The target was a cyclophilin-like fold protein from Bacillus nitratireducens.

Target sequence: MSNVLVKLKFENEEVIVRMENTPTAQDFLSLLPMKLTIEDYAGTEKISYLPRKLSVEGTPNGIEAKRGDFNYYAPWGNVAIFYHDFRFSKGLIKLGAIESGIEKLEHHTSNFEMVIEKVE

Starting binder sequence: GELLTKEDLIEIKTEEALEAIAFLEAGGIPVTEKNTVQLIRRFFDSEIDPDDYEPVTEEEKEEMAKAGLERAEEKLQ

The two are predicted to dock like this:
């Protein structure tokens, strides 16, 4: 993990993500700040499609998602914020991890807006 | 052989989606029609290496996902 923090702001809540120190995570940071519409996927994750695909050079084949992971799903080009563990997923790349407050995301049942910005 | 057929893909990816559903059930997540469809589509859209199967059209992919969903519904009953 790196010392870089990202703030997820939604509905008067803030959640802090500690970012990985990888080329893919740095590429994600270059898109910030962003306003995204977040939707639930499969009862395991919150997702939103990014305005472009990220660099995936040098990434592993995939990972097992863990509750609190802030991930990128390369095949579809979306961020995927997991609030439940999930099996190994080819093409899933970890960008960072939520330090606390994942339950604040988990309870949303409909789409909502999120502002993502780097914490300087 | 080396390439998977459309029928092979339906069987394999439906079983993988069912395993993912079982994983979610064990973790206390309710199985719904929506998340079943989403998981089926994920495995048919993103878990298939194009080098592993015969070429299929987008229409054929839709047909395969529908067949996978039907098979999954039968097994969940």

Every structure and every effect on binding described here was computed, not measured in an experiment.

## Design 1: G27A

Relative to the starting binder, G27A was predicted to strongly favor complex formation. Gly27, in the binder's first helix, had no consistent contact, whereas alanine just grazed the target's His84. The binder's Phe23, Ile29 and Gln38 gained packing against the target's Thr44, Gly43 and Ala42, respectively, while Ala20, Phe23 and Leu24 lost it with the target's Phe86, Asp85 and Thr44. Alanine suits helices better than glycine and may have settled this one into a better fit. This design became the current lead.

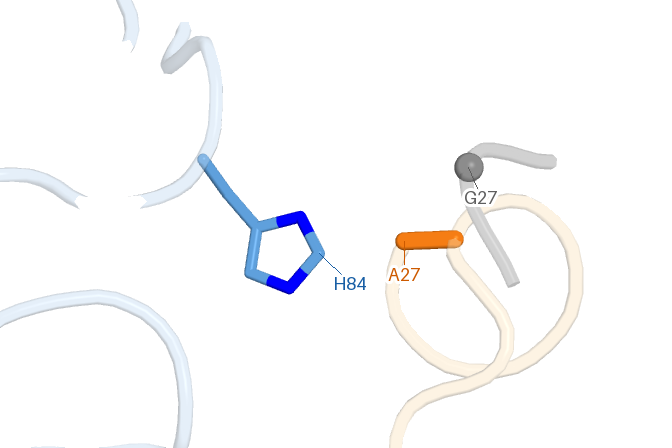
G27A near the target's His84, with the old side chain in gray, the new one in orange and target residues in blue. In every panel, a dashed line is a polar contact in that particular model; the discussion ignores those that don't recur across predictions.

## Design 2: N35L

With N35L, the binder was expected to bind much more loosely than the current lead. Asn35, in the second helix, had rested against Ala42 in a target loop. The variant could not be placed reliably on the target, so its contacts were unknown, though a small polar side chain may suit that spot better than leucine.

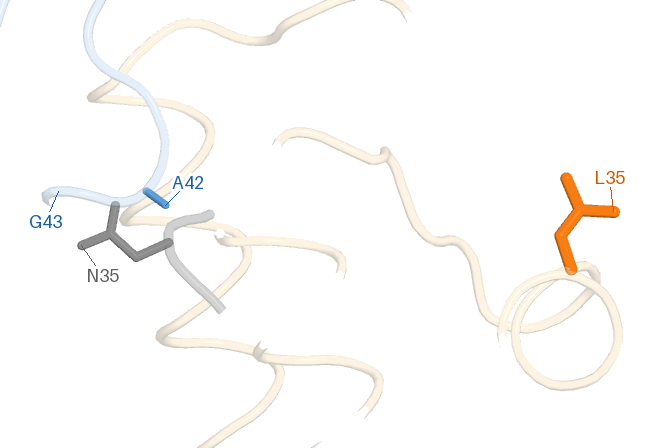
N35L laid onto the earlier design's pose, beside the target's Ala42 and Gly43.

## Design 3: E15R

With E15R in place, the binder appeared to underperform the current lead in the prediction. Neither side chain at this first-helix position touched the target consistently. Elsewhere, the binder's Phe23 left the target's Thr44, and its Asp45 lost a hydrogen bond to the target's Trp76. Any effect of the charge reversal was probably indirect.

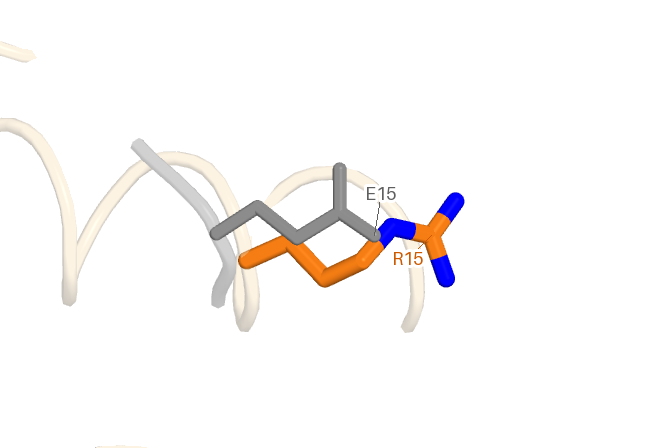
E15R, with no target residue close enough to be drawn.

## Design 4: F23E

Predicted binding went down with F23E. In the binder's first helix, Phe23 had lain against the target's Thr44 and Phe86. Glutamate gave up both to pack against the target's Arg87 and form a salt bridge with it. An exposed charge pair, which competes with water, apparently could not repay the lost aromatic packing.

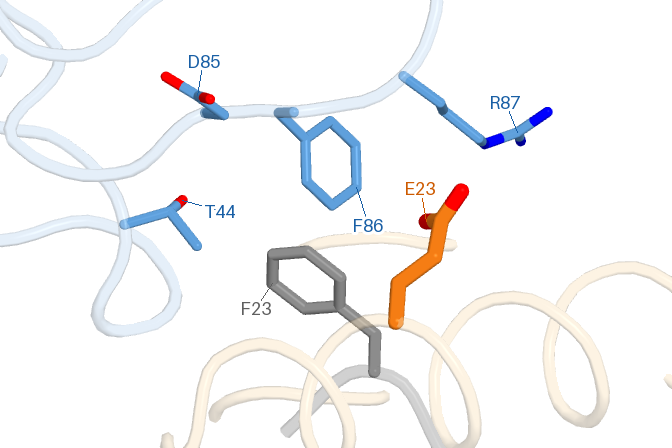
F23E among the target's Thr44, Asp85, Phe86 and Arg87.

## Design 5: D45R

The computed verdict on D45R was that binding worsened. Asp45, in the binder's second helix, had both packed against the target's Trp76 and hydrogen-bonded to it. Arginine lay against the target's Trp76 and Tyr73 but lacked the bond. A carboxylate can accept a hydrogen bond from the tryptophan ring's NH and an arginine side chain cannot, which may explain the result.

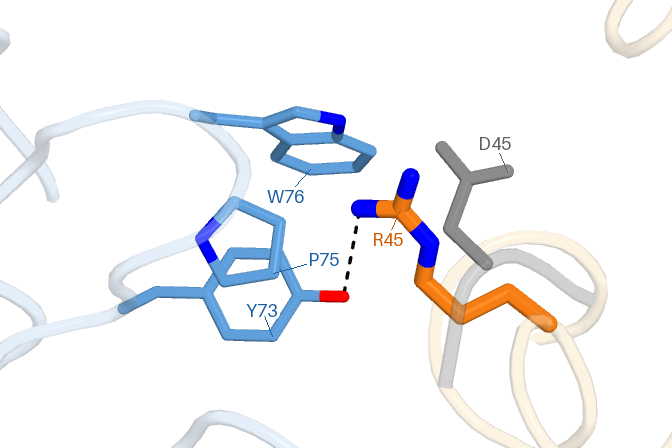
D45R beside the target's Tyr73, Pro75 and Trp76.

## Design 6: E16H

The E16H variant showed improved binding in the model. Neither glutamate nor histidine at this first-helix position made a lasting contact with the target. The visible gain was in the second helix, where the binder's Ser46 added a backbone hydrogen bond to the target's Tyr73. The contacts did not reveal how the two changes were linked. This design, carrying G27A+E16H, became the current lead.

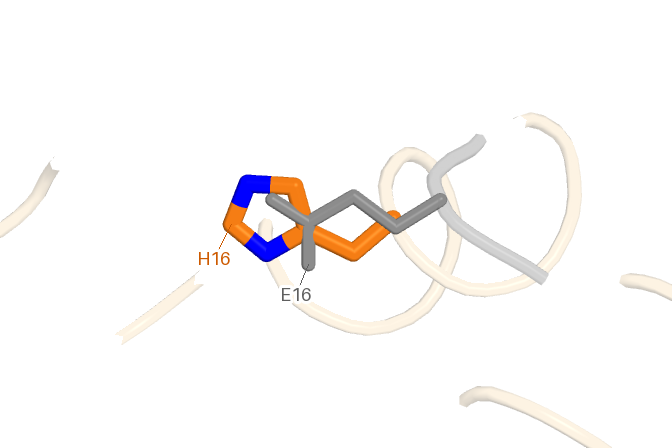
E16H, with no target residue near enough to appear.

## Design 7: R41L

Relative to the current lead, R41L seemed to leave predicted complex formation about the same. The binder's Arg41, in the second helix, had leaned on the target's Trp76, while leucine only brushed the target's Trp76 and Tyr41. The binder's Ser46 also lost its hydrogen bond to the backbone of the target's Lys90. Neither interaction looked essential on its own, and the lead was unchanged.

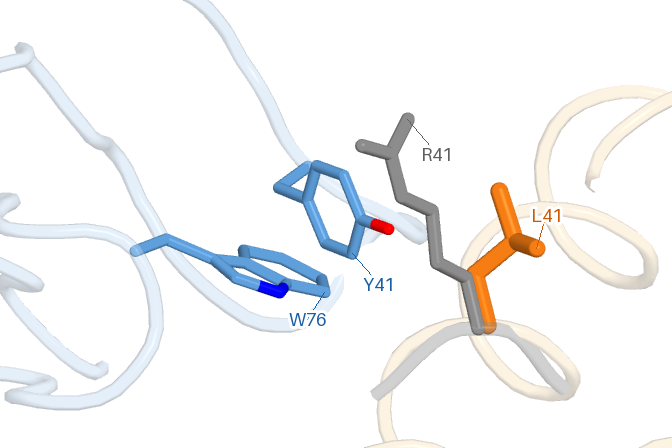
R41L next to the target's Tyr41 and Trp76.

## Design 8: S46P

Once S46P was introduced, the modelled binder held the target far more loosely. Ser46, in the second helix, had hydrogen-bonded to the target's Tyr73 and to the backbone of its Lys90, and proline merely grazed both. Packing around the binder's Arg41, Arg42 and Phe43 was also reshuffled. Proline lacks both a hydroxyl and a backbone NH, so it probably removed the bonding groups and distorted the helix as well.

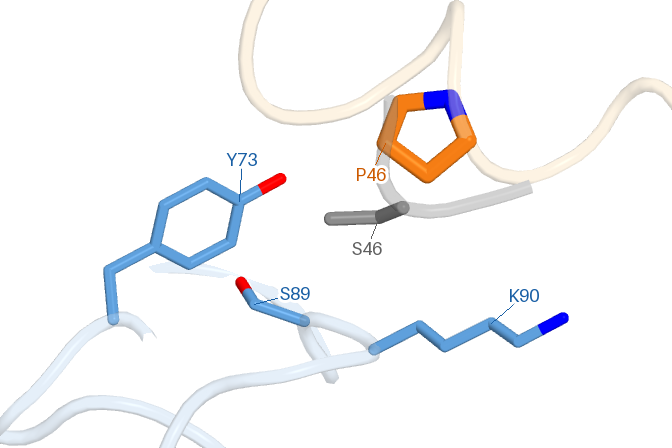
S46P near the target's Tyr73, Ser89 and Lys90.

## Design 9: Q38L

With Q38L, the binder was predicted to fall far short of the current lead. Gln38, in the second helix, had nestled against the target's Tyr41 and Ala42, with a backbone hydrogen bond to the former and a hydrogen bond to the backbone of the latter. No trustworthy bound arrangement emerged for the variant. Leucine has no side-chain amide, which suggested that this site needed hydrogen bonding as well as bulk.

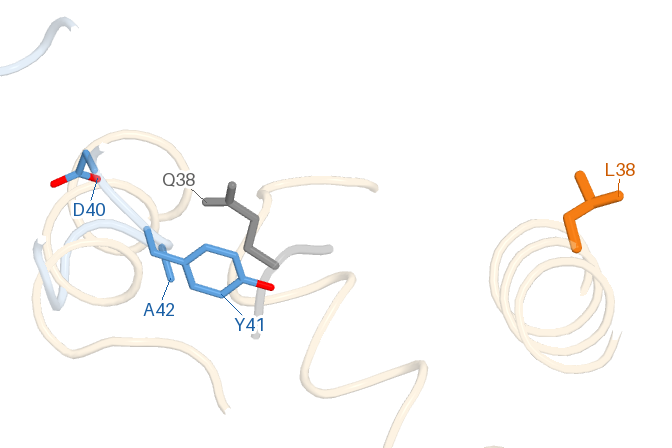
Q38L superimposed on the earlier design's pose, by the target's Asp40, Tyr41 and Ala42.

## Design 10: R42L

Computed binding dropped sharply with R42L. The binder's Arg42, in the second helix, had lain among the target's Tyr73, Trp76 and Phe86, forming a salt bridge with its Glu45 and a backbone hydrogen bond to Tyr73. The variant's position on the target was too uncertain to interpret. Arginine offers a long chain and a flat, charged tip, a likely match for aromatic rings beside an acid that short, neutral leucine could not imitate.

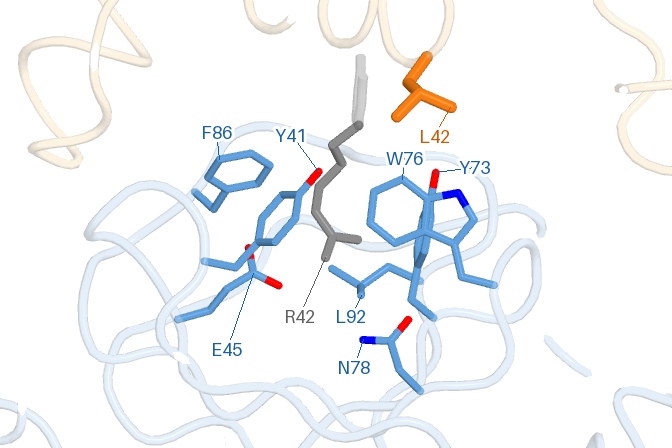
R42L laid onto the earlier design's pose, among target residues including Glu45, Tyr73, Trp76 and Phe86.

## Design 11: E19Y

For E19Y, the prediction was weaker binding. Glu19, in the binder's first helix, had formed a salt bridge with the target's Arg87, and tyrosine replaced it with packing alone. The binder's Ser46 also lost the backbone-mediated hydrogen bonds to the target's Tyr73 and Lys90. Arg87 seemed to prefer an opposite charge here, although the distant losses may have contributed.

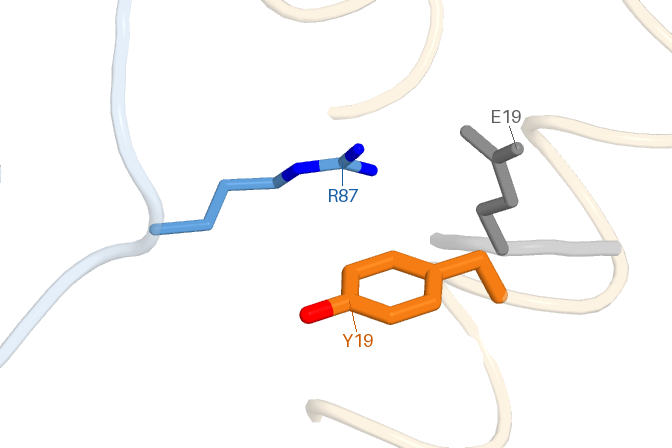
E19Y beside the target's Arg87.

## Design 12: F23D

The F23D variant showed greatly reduced binding in the model. Like glutamate before it, aspartate traded the binder's packing against the target's Thr44 and Phe86 for a salt bridge with Arg87. Being shorter, it did not pack against Arg87 either. The binder's Ile29 also left the target's Gly43, and its Arg42 left the target's Tyr73 and Phe86, so the larger penalty may have reflected wider loosening.

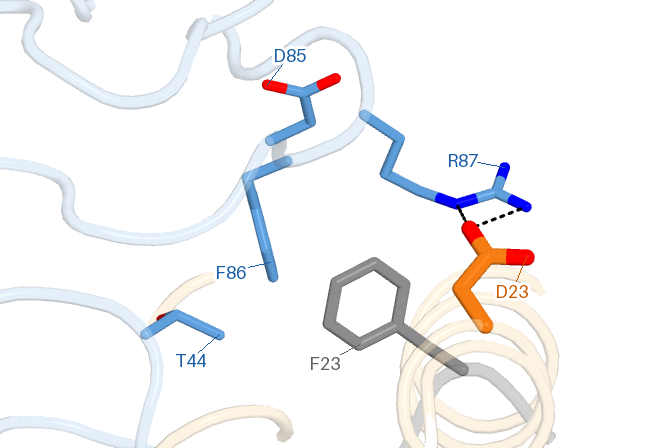
F23D with the target's Thr44, Asp85, Phe86 and Arg87.

## Design 13: F23W

Relative to the current lead, F23W was predicted to disfavor complex formation. Tryptophan kept the same partners as the binder's Phe23, the target's Thr44 and Phe86, so the contacts did not explain the decline. Taken with the two acidic variants, it suggested that this position needed a ring of about phenylalanine's size and shape.

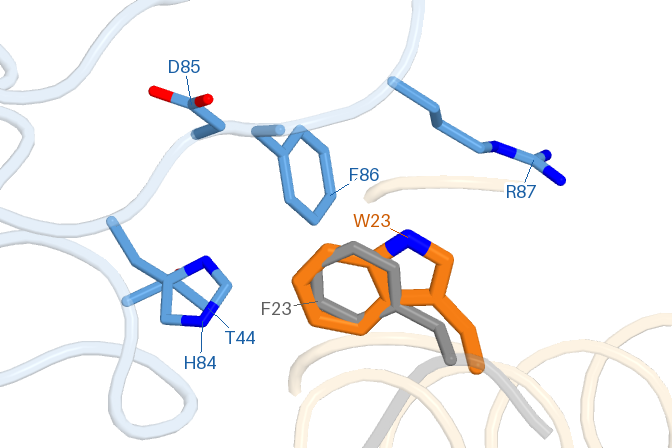
F23W among the target's Thr44, His84, Asp85, Phe86 and Arg87.

## Design 14: L24K

With L24K introduced, the binder was expected to hold the target more loosely. Leu24, in the first helix, had only skimmed the target's Ala42. Lysine hydrogen-bonded to that residue's backbone, while the binder's Arg41 lost contact with the target's Trp76. The new bond brought no net benefit, perhaps because leucine's shape helped support the binder's own structure.

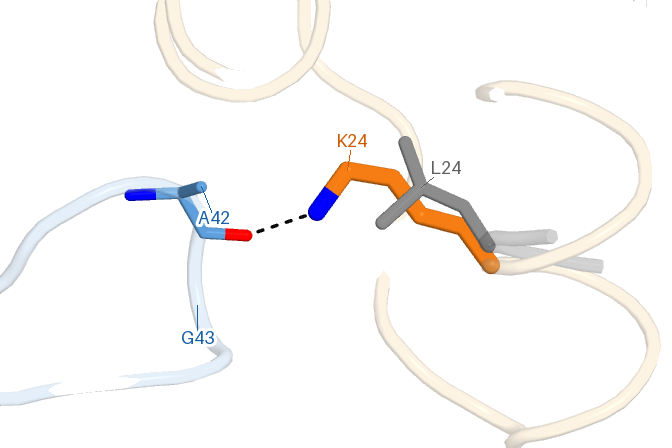
L24K near the target's Ala42 and Gly43.

## Design 15: R42K

With R42K in place, the modelled binder badly underperformed the current lead. Lysine kept the salt bridge to the target's Glu45 and the packing against its Phe86, and it added contact with its Tyr41, but it lost the target's Tyr73 and Trp76. The binder's Ser46 also lost hydrogen bonds to the target's Tyr73 and Lys90. Positive charge was evidently not enough: both lysine and leucine lack the flat guanidinium group that probably suited this aromatic site.

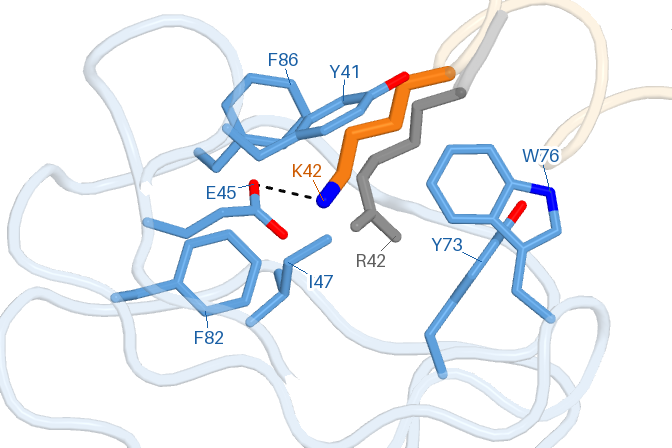
R42K among target residues including Tyr41, Glu45, Tyr73, Trp76 and Phe86.

## Design 16: L39W

Predicted binding fell with L39W. Leu39, in the binder's second helix, had sat against the target's Ala42 and Phe86. Tryptophan kept Phe86 but exchanged Ala42 for Arg87. The binder's Glu19 and Arg42 gained packing against the target's Arg87 and Tyr41, respectively, yet this did not compensate. The large ring may have fitted poorly where leucine had bridged two target loops.

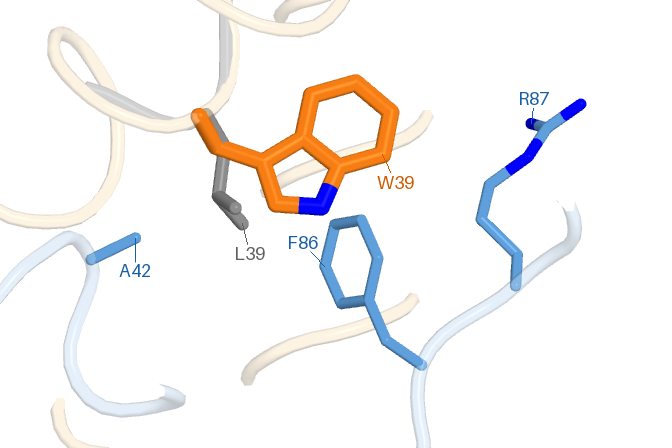
L39W beside the target's Ala42, Phe86 and Arg87.

## Design 17: E47R

The computed verdict on E47R was much weaker binding. Glu47, in the binder's second helix, had formed a salt bridge with the target's Arg87, whereas arginine made only glancing contact with the target's Lys90. The neighboring binder residue Ser46 lost hydrogen bonds to the target's Tyr73 and Lys90. Placing a positive charge near two basic residues probably turned attraction into repulsion.

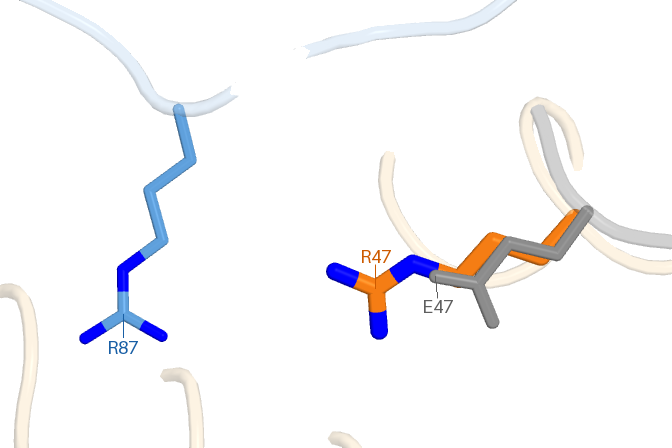
E47R near the target's Arg87.

## Design 18: N35L

The N35L variant, now built on the lead carrying E16H, again showed greatly reduced binding in the prediction. The binder's Asn35 had still been resting against the target's Ala42, and once more the leucine variant had no dependable placement. The penalty thus held in both backgrounds, though its cause remained uncertain.

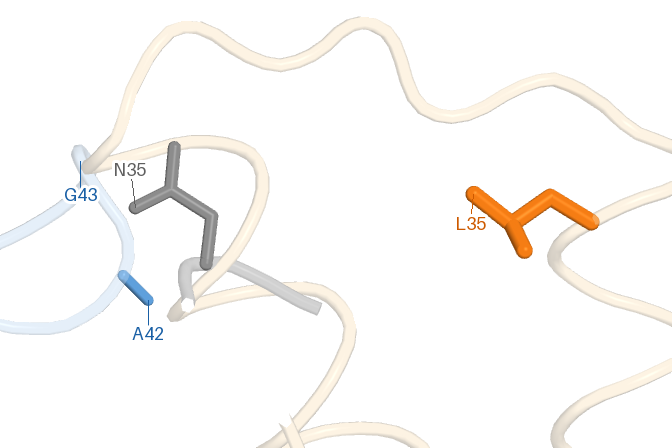
N35L overlaid on the earlier design's pose, next to the target's Ala42 and Gly43.

## Design 19: L24I

Relative to the current lead, L24I was predicted to disfavor complex formation. Isoleucine lost the binder's faint contact with the target's Ala42. The binder's Ile29 gained packing against the target's Thr44, while its Arg41 left the target's Trp76, as with L24K. That loss was a doubtful explanation, since R41L had weakened the same contact at little cost. Both replacements pointed instead to a preference for leucine's shape.

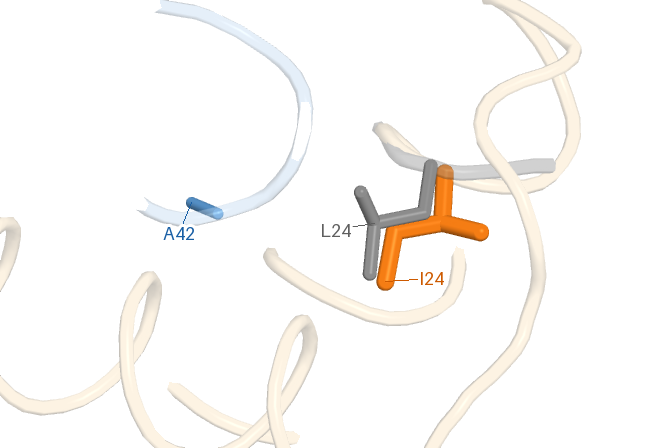
L24I near the target's Ala42.

## The best design and what the target favored

The best design was Design 6, carrying G27A+E16H. It was predicted to bind far better than the starting binder, with a confidently modelled interface.

Final binder sequence: GELLTKEDLIEIKTEHALEAIAFLEAAGIPVTEKNTVQLIRRFFDSEIDPDDYEPVTEEEKEEMAKAGLERAEEKLQ

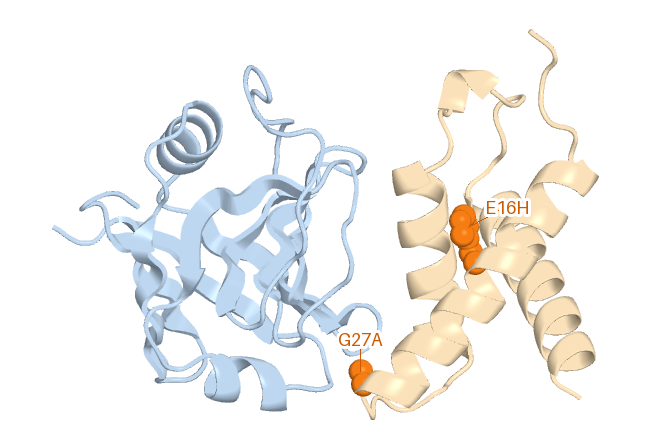
The final complex, with the target in pale blue, the binder in pale orange and the side chains changed by G27A+E16H as orange spheres.

The predictions favored an interface carried mainly by the binder's second helix. Position 42 needed arginine, paired with the target's Glu45 amid its Tyr73, Trp76 and Phe86. The binder's polar Gln38, Asp45 and Ser46 supplied hydrogen bonds to the target's Tyr41 and Ala42, its Trp76, and its Tyr73 and Lys90, respectively. Asparagine was preferred to leucine at binder position 35, whereas position 41 tolerated leucine.

Around the target's Phe86, the predictions favored moderately sized hydrophobic side chains, the binder's Phe23 and Leu39. The binder's Ile29 and Phe43 added packing but were never varied. The target's Arg87 was best met by acidic residues at binder positions 19 and 47. At or beyond the edge of the interface, the binder did better with Ala27 and His16, and with Glu15 and Leu24 retained.

The changes to avoid in the binder, according to the predictions, were replacing Arg42 even with lysine, putting leucine at 35 or 38, proline at 46, arginine at 15, 45 or 47, or tryptophan at 23 or 39, and giving up Phe23's packing for a salt bridge.